The target is methylated-DNA–protein-cysteine methyltransferase, from the Terrabacteria group of bacteria.

Target sequence: MSIAYYDSPVGLLLIEERYGKIVRITNEDYRVHNDESNEVLDEAIKQLDEYFNGKRFEFDLPIEVNGTPYMLKVWNELLKIPYGETISYQELARRVGNEKGARSAGGACGKNNIIIVIPCHRVIGKNGKLTGYTGGLNIKAKLLDLEYKYISE

Starting nanobody: QVQLVESGGGLVQAGGSLRLSCAASGRSISTYNMAWFRQAPGKEREFVAAVNVHNLFLYADSVKGRFTISRDNAKNTVFLQMNSLKPEDTAVYYCAAADDYSFGPRESDYAYWGQGTQVTVSS

Predicted structure:
Amino acid sequence: MSIAYYDSPVGLLLIEERYGKIVRITNEDYRVHNDESNEVLDEAIKQLDEYFNGKRFEFDLPIEVNGTPYMLKVWNELLKIPYGETISYQELARRVGNEKGARSAGGACGKNNIIIVIPCHRVIGKNGKLTGYTGGLNIKAKLLDLEYKYISE
Amino acid sequence: QVQLVESGGGLVQAGGSLRLSCAASGRSISTYNMAWFRQAPGKEREFVAAVNVHNLFLYADSVKGRFTISRDNAKNTVFLQMNSLKPEDTAVYYCAAADDYSFGPRESDYAYWGQGTQVTVSS
């Protein structure tokens, strides 16, 4: 396993690689590990930098997750939400078969350990309200504002 | 309707490598989530690896670091690269596909199945 950090406009991001796949992208308060470098980590940082500079609208990174069958369905549907677009938690729940409703779909979003690349920030509450986000609501608002800014250019 | 045909199975010594192929026809795999399962003699079919249309990967714990699923949309083919093979990897290996709304480690997540290819790992 290898770890690198990226100083992003939304805070310090930890990026973890394992067996050639990205397994974690999380917002952190501090650097706790020494930075490492490999092809996978370097490419992830490059694509994140392009994203934050409005030069990338889609990620092309190998990502690996673990979760319940329900979480996997939710994360699969999150990856379909285009840059600069949002859907409601109710619509997300509908897309995954509505087995457990919007609250459960939101819970699965909160379990996402690969933020930004799995775009849980693109799911919002009814009437445009921000509700919950891994890493906090400030990051979610900043990511949505960034995507709105660059898709309008 | 997509049709799947596995190939590349065979006999290999423990510690060896083998690459399985799954040729798809009828439909492009570019819109399908793809997976490999395996079934050892006398056991239930078990999940091996999967990849969705957006490069989201899932691996069984028993194969992590040894097996790699990949897809080549231009060749309409899915691969399973198997390294550091063990006798307990001996099984019939099946390729499976799901429409892009279904993904996961369960047989019920996949609607289309190949006939399987035998892999035998000798000690």

Every structure and every change in binding described here is computed by a model; nothing has been measured in the lab.

The first mutant carries H54R. Position 54, counting straight along the chain, lies in the nanobody's CDR2, where H54 packs against the target's L79. Affinity for the target, relative to the starting design, is predicted to be higher. R54 still covers L79 and now also lies along the target's K80, while the framework residue K64 loses its hydrogen bond to the target's N66. Arginine and K80 are both positively charged, so attraction is not the likely reason; the longer side chain probably helps by covering more surface. H54R is carried forward, and this mutant becomes the reference.

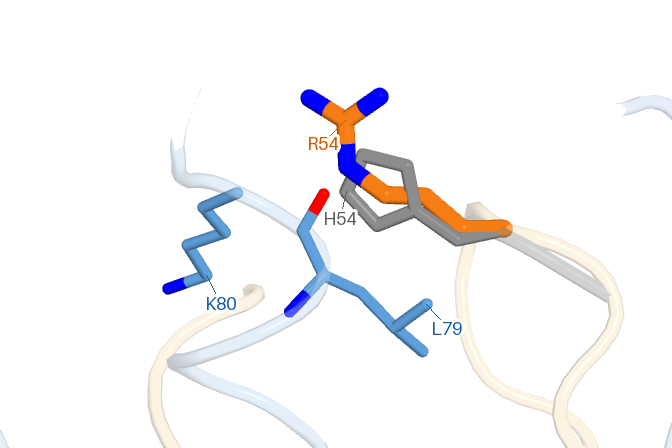
Close-up of H54R with the target's L79 and K80: the old side chain is gray, the new one orange and the target's residues blue. Each close-up shows one of several predicted models, with close polar atoms joined by dashes; the description keeps to bonds found in a majority of the models.

The next replacement is L56S, also in CDR2. In the reference, L56 sits among three nonpolar target residues, I63, V65 and L79. Of the two, the reference and the L56S mutant, the better binder is predicted to be the reference, by a wide margin. The model finds no placement for the mutant that it trusts, so there are no new contacts to read. The likely reason is that serine, small and polar, cannot fill the space leucine occupies in a greasy patch. The reference keeps L56.

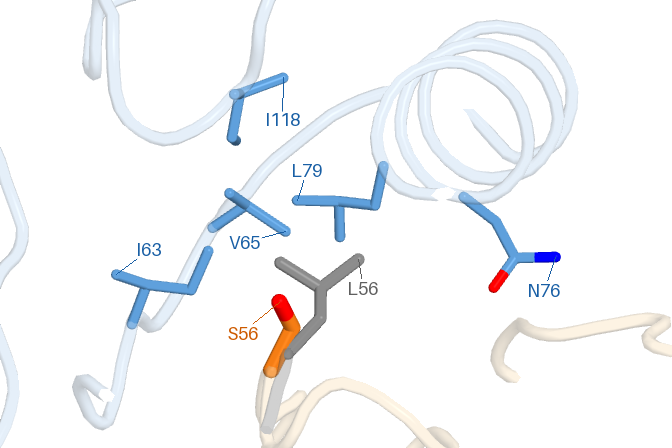
Close-up of L56S, with the mutant laid onto the earlier design's pose, alongside the target's I63, V65, N76, L79 and I118.

Y101L moves to CDR3. Y101 lies at the edge of the interface, in light contact with the target's N76, E77 and K80. If Y101L goes ahead, the reference is expected to remain the better binder, by a clear but not drastic margin. L101 keeps only a slight contact with K80, and the neighboring D100 loses its salt bridge to that same lysine. Either loss could matter, but the contacts at 101 are faint to begin with, and they do not settle the cause. Y101 stays.

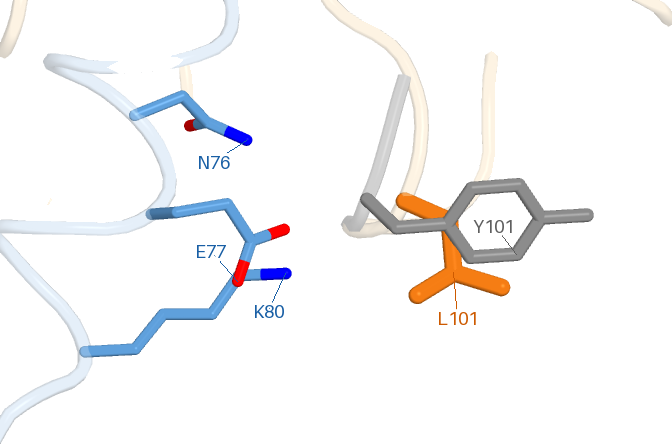
Close-up of Y101L with the target's N76, E77 and K80.

Two replacements come together in the next mutant: R54S in CDR2 and F103Y in CDR3. R54 packs on the target's L79 and K80, and F103 packs on N76. Affinity versus the reference is predicted to be much lower. The model no longer commits to a way of docking this mutant. Serine is far shorter than arginine and would be expected to give up most of the cover over L79 and K80, but with both positions altered at once the fault cannot be assigned to either. Neither replacement is kept.

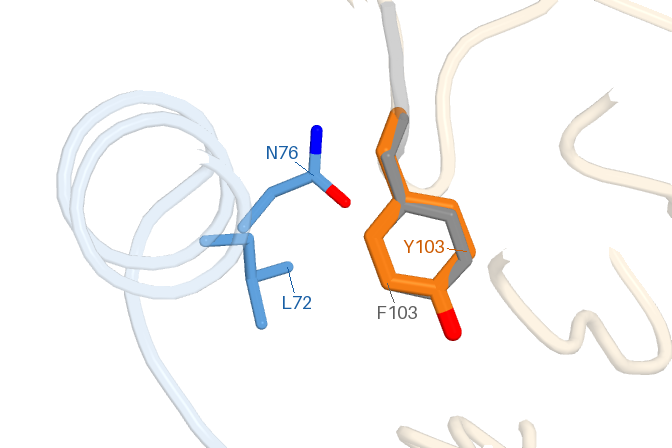
Close-up of F103Y with the target's L72 and N76.

N52L changes a CDR2 residue whose contribution in the reference is a hydrogen bond to the target's N76. Between the reference and the N52L mutant, the better binder of the target is predicted to be the reference, and the gap is large. No reliable pose emerges for the mutant. Leucine has no polar group with which to replace the hydrogen bond, so N76 probably loses its partner. N52 is retained.

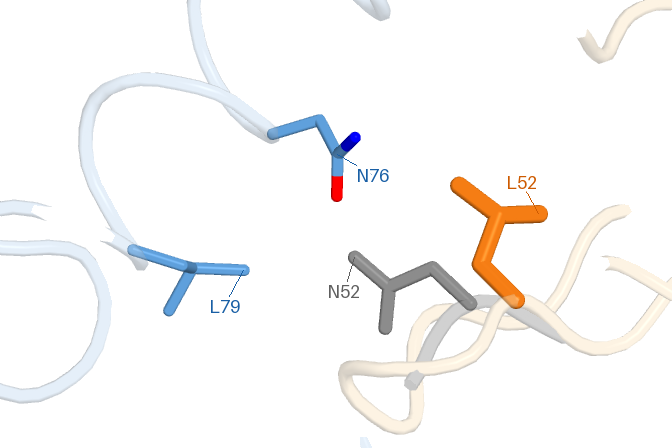
Close-up of N52L with the target's N76 and L79.

The following mutant pairs N52Q with F103L. Both positions meet the same target residue: N52 through its hydrogen bond to N76, F103 by packing on it. If the pair goes ahead, the reference is expected to be much the better binder. Once again the model gives no pose worth reading. Glutamine keeps asparagine's amide group but is longer, while leucine is nonpolar like phenylalanine but lacks the aromatic ring. This mutant alone cannot say which replacement does the harm, and both are dropped.

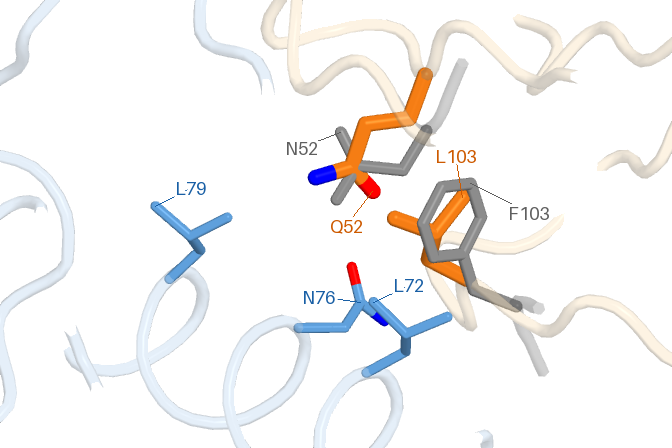
Close-up of N52Q and F103L with the target's L72, N76 and L79.

N52Q is then made by itself, with F103 left in place. The starting point is the same, N52 hydrogen-bonded to the target's N76. Predicted affinity is far lower than the reference's. The mutant's position on the target cannot be called with confidence, so glutamine is enough to cause a collapse without any help from position 103. Since the amide is preserved, the extra length is the likelier problem: the site seems to need the right size as well as the right polarity. N52 stays.

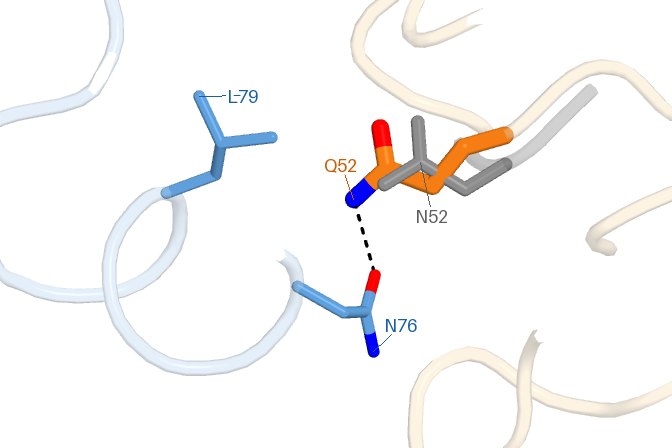
Close-up of N52Q with the target's N76 and L79.

N55R replaces another CDR2 residue. N55 hydrogen-bonds to the target's D60, and its backbone pairs with the backbone of I63. Of the reference and the N55R mutant, the better binder is predicted to be the mutant. The backbone pairing with I63 survives. R55 also forms a salt bridge with D60, hydrogen-bonds to that residue's backbone through its side chain, and packs on L61 and P62. The likely gain is charge: a positive side chain now faces a negative one, with extra length to cover the neighbors. N55R joins H54R in the new reference.

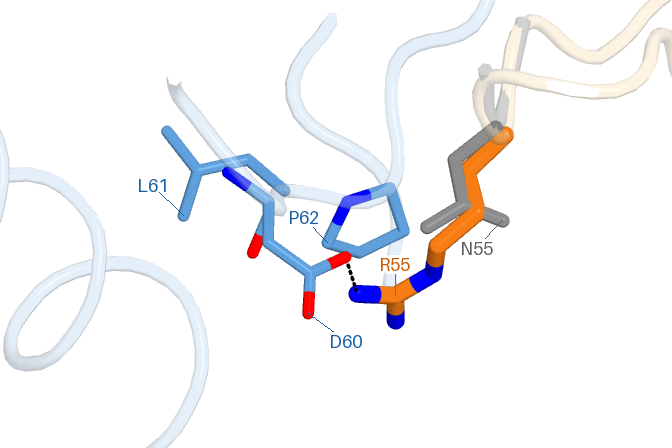
Close-up of N55R with the target's D60, L61 and P62.

R54L returns to the position changed in the first mutant, where R54 packs on the target's L79 and K80. If R54L goes ahead, the reference is expected to be the better binder by a large margin. The model loses confidence in where the mutant sits. Leucine might seem a natural match for L79, but it is shorter than arginine and has no polar end, which probably suits poorly a spot that also borders charged K80. R54 is kept.

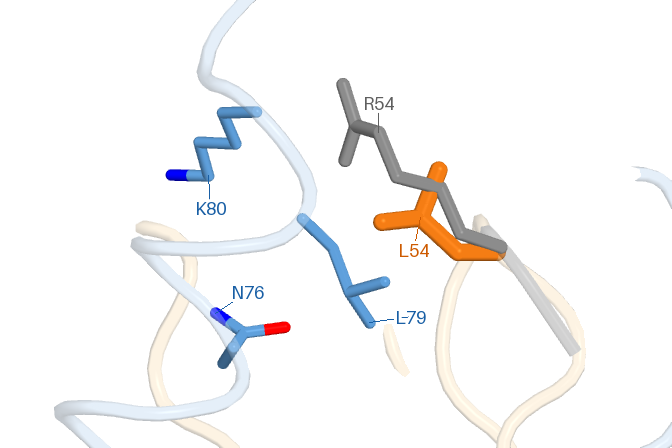
Close-up of R54L, with the mutant laid onto the earlier design's pose, alongside the target's N76, L79 and K80.

N52W puts a large aromatic residue where N52 hydrogen-bonds to the target's N76. Affinity relative to the reference is predicted to be much lower. No dependable set of contacts comes out for W52. Tryptophan is far bulkier than asparagine, and it probably cannot fit the space while also keeping the bond to N76. The reference still carries N52.

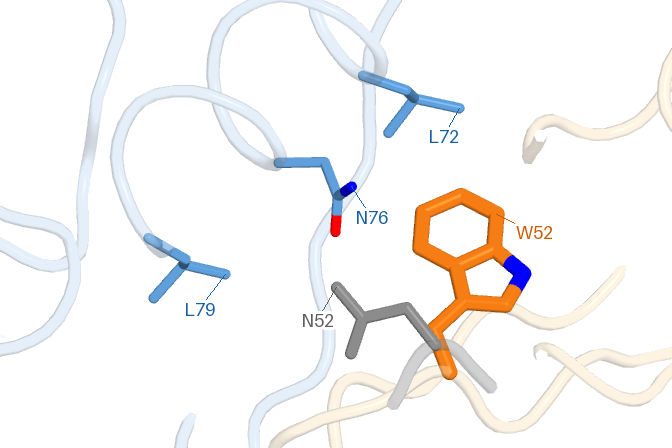
Close-up of N52W with the target's L72, N76 and L79.

The next mutant combines L58V in CDR2 with Y101N in CDR3. L58 packs on the target's L72, and Y101 touches N76, E77 and K80 only lightly. Of the two designs, the better binder is predicted to be the mutant. V58 still packs on L72, N101 makes the same light contacts as the tyrosine did, and D100 loses its salt bridge with K80. Nothing in these contacts explains the gain, and the pair cannot be separated here. Both replacements are carried forward.

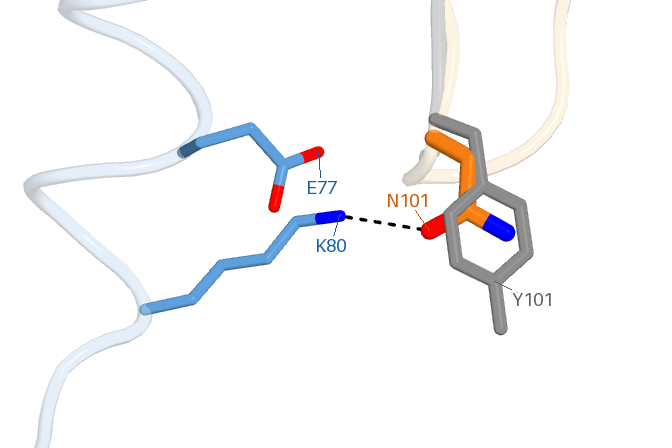
Close-up of Y101N with the target's E77 and K80.

N101L tests leucine at 101 again, this time beside V58. N101 lies lightly against the target's N76, E77 and K80. If N101L goes ahead, the reference is expected to be matched as a binder. L101 touches E77 and K80, still faintly, and a weak contact is probably easy to exchange. There is a clue here about the previous pair: leucine at 101 is predicted to be worse than the older reference beside L58, yet level with the improved one beside V58. That suggests L58V contributes to the gain, though only by indirect comparison. N101 stays in the reference.

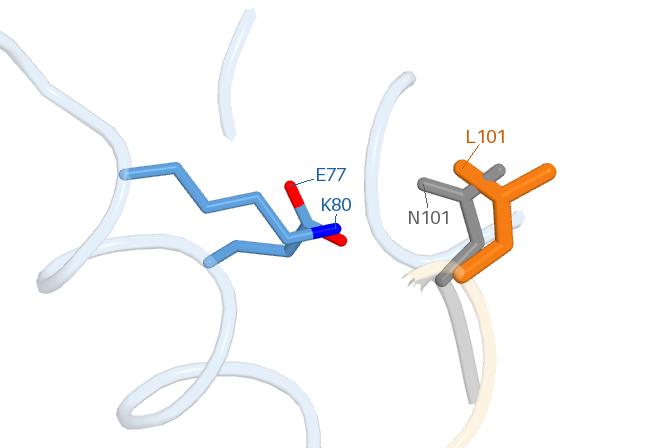
Close-up of N101L with the target's E77 and K80.

F103L now appears without a partner. F103 packs on the target's N76. Predicted affinity is similar to the reference's. L103 packs on N76 too, although the nearby P105 loses its contact with L72. A nonpolar side chain of fair size seems to be enough here, with no strict need for an aromatic ring. The reference keeps F103.

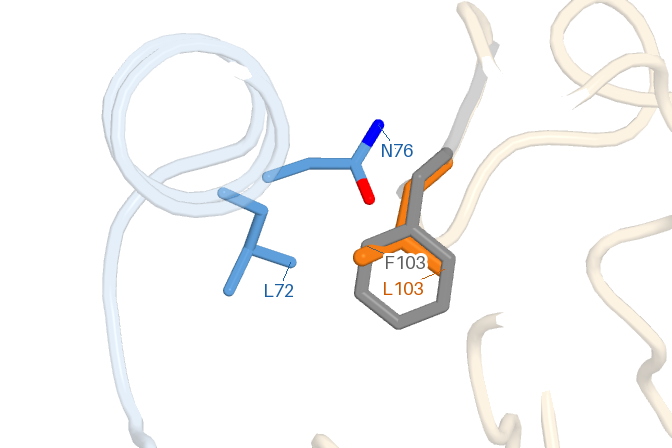
Close-up of F103L with the target's L72 and N76.

Y59N alters the CDR2 residue that packs on the target's E64. Of the reference and the Y59N mutant, neither is predicted to be the better binder. N59 swaps the packing for a hydrogen bond to E64, and L56 picks up a contact with W75. One kind of contact probably makes up for the other, since asparagine is smaller but can bond with the acidic residue. Y59 remains.

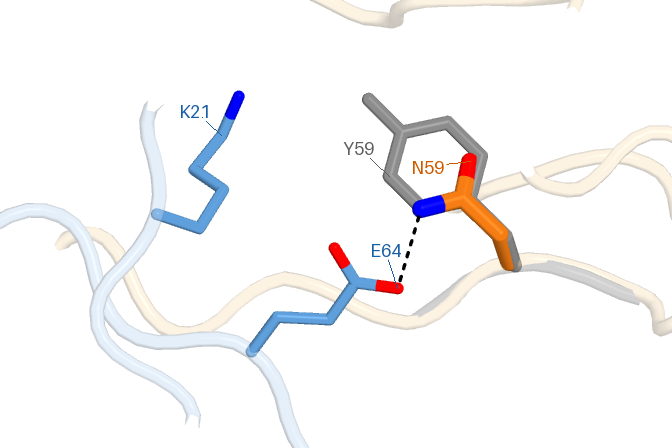
Close-up of Y59N with the target's K21 and E64.

R55G and F103G arrive together. R55 holds D60 by salt bridge and hydrogen bond and packs on L61 and P62, with its backbone paired to I63; F103 packs on N76. If both go ahead, the reference is expected to be far the better binder. The mutant has no pose the model will stand behind. Glycine has no side chain, so both sets of side-chain contacts should disappear, but the share owed to each position remains unknown. Both originals stay.

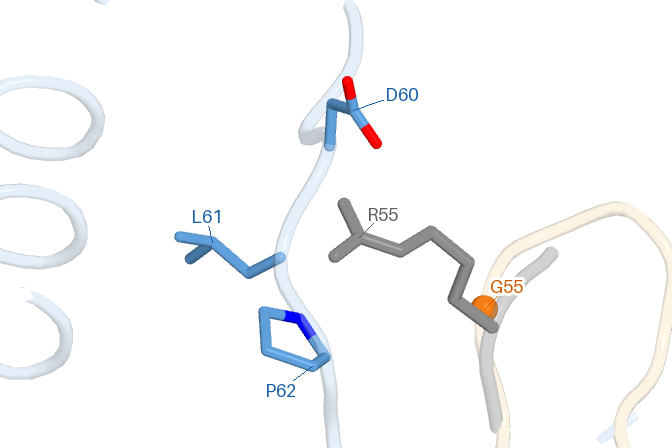
Close-up of R55G with the target's D60, L61 and P62.

R54Q replaces the arginine that packs on the target's L79 and K80. Affinity versus the reference is predicted to be similar. Q54 packs on L79 and hydrogen-bonds to its backbone through the side chain, giving up K80; elsewhere, D100 regains its salt bridge with K80 and R55 packs on D60. Glutamine is also long and polar, which probably lets it stand in for arginine. The reference is unchanged.

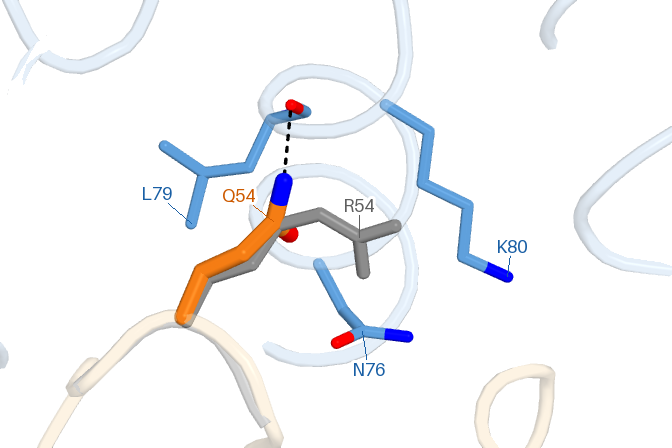
Close-up of R54Q with the target's N76, L79 and K80.

The best design overall is therefore the reference carrying H54R, N55R, L58V and Y101N, predicted to bind far better than the starting nanobody: QVQLVESGGGLVQAGGSLRLSCAASGRSISTYNMAWFRQAPGKEREFVAAVNVRRLFVYADSVKGRFTISRDNAKNTVFLQMNSLKPEDTAVYYCAAADDNSFGPRESDYAYWGQGTQVTVSS

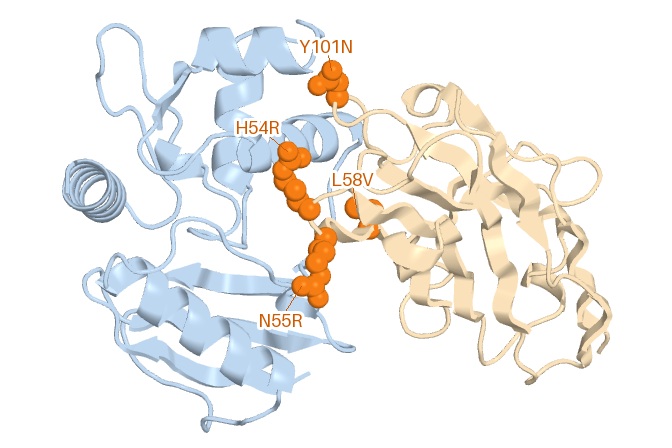
The whole final complex, with the target in pale blue, the binder in pale orange and the side chains that differ from the start as orange spheres.

This target presents a nonpolar patch, formed by I63, V65, L72 and L79, with polar and charged residues around it, and the predictions favor a CDR2 that answers both. Position 52 is the strictest: asparagine bonds to N76, and leucine, glutamine and tryptophan all fail there, so it is best left alone. Position 56 wants a sizable nonpolar side chain such as leucine, and small polar serine is to be avoided. Position 54 favors a long polar residue: arginine and glutamine come out level, histidine ranks lower and leucine fails badly. At 55, arginine suits the acidic D60. At 58, a compact nonpolar residue keeps contact with L72, and valine looks preferable to leucine, on indirect evidence.

Other positions leave more freedom. Tyrosine and asparagine are interchangeable at 59, as are phenylalanine and leucine at 103. Tyrosine and glycine at 103 appear only in failing pairs, so neither is cleanly judged, and the same holds for serine at 54 and glycine at 55. Position 101 touches the target lightly, and its preference seems to depend on what sits at 58. The D100 salt bridge to K80 comes and goes without tracking the predicted ranking, so it is a poor guide on its own. F57, which packs on K21, P62, I63 and E64 and pairs with the target's backbone, is never varied; its importance is plausible but untested.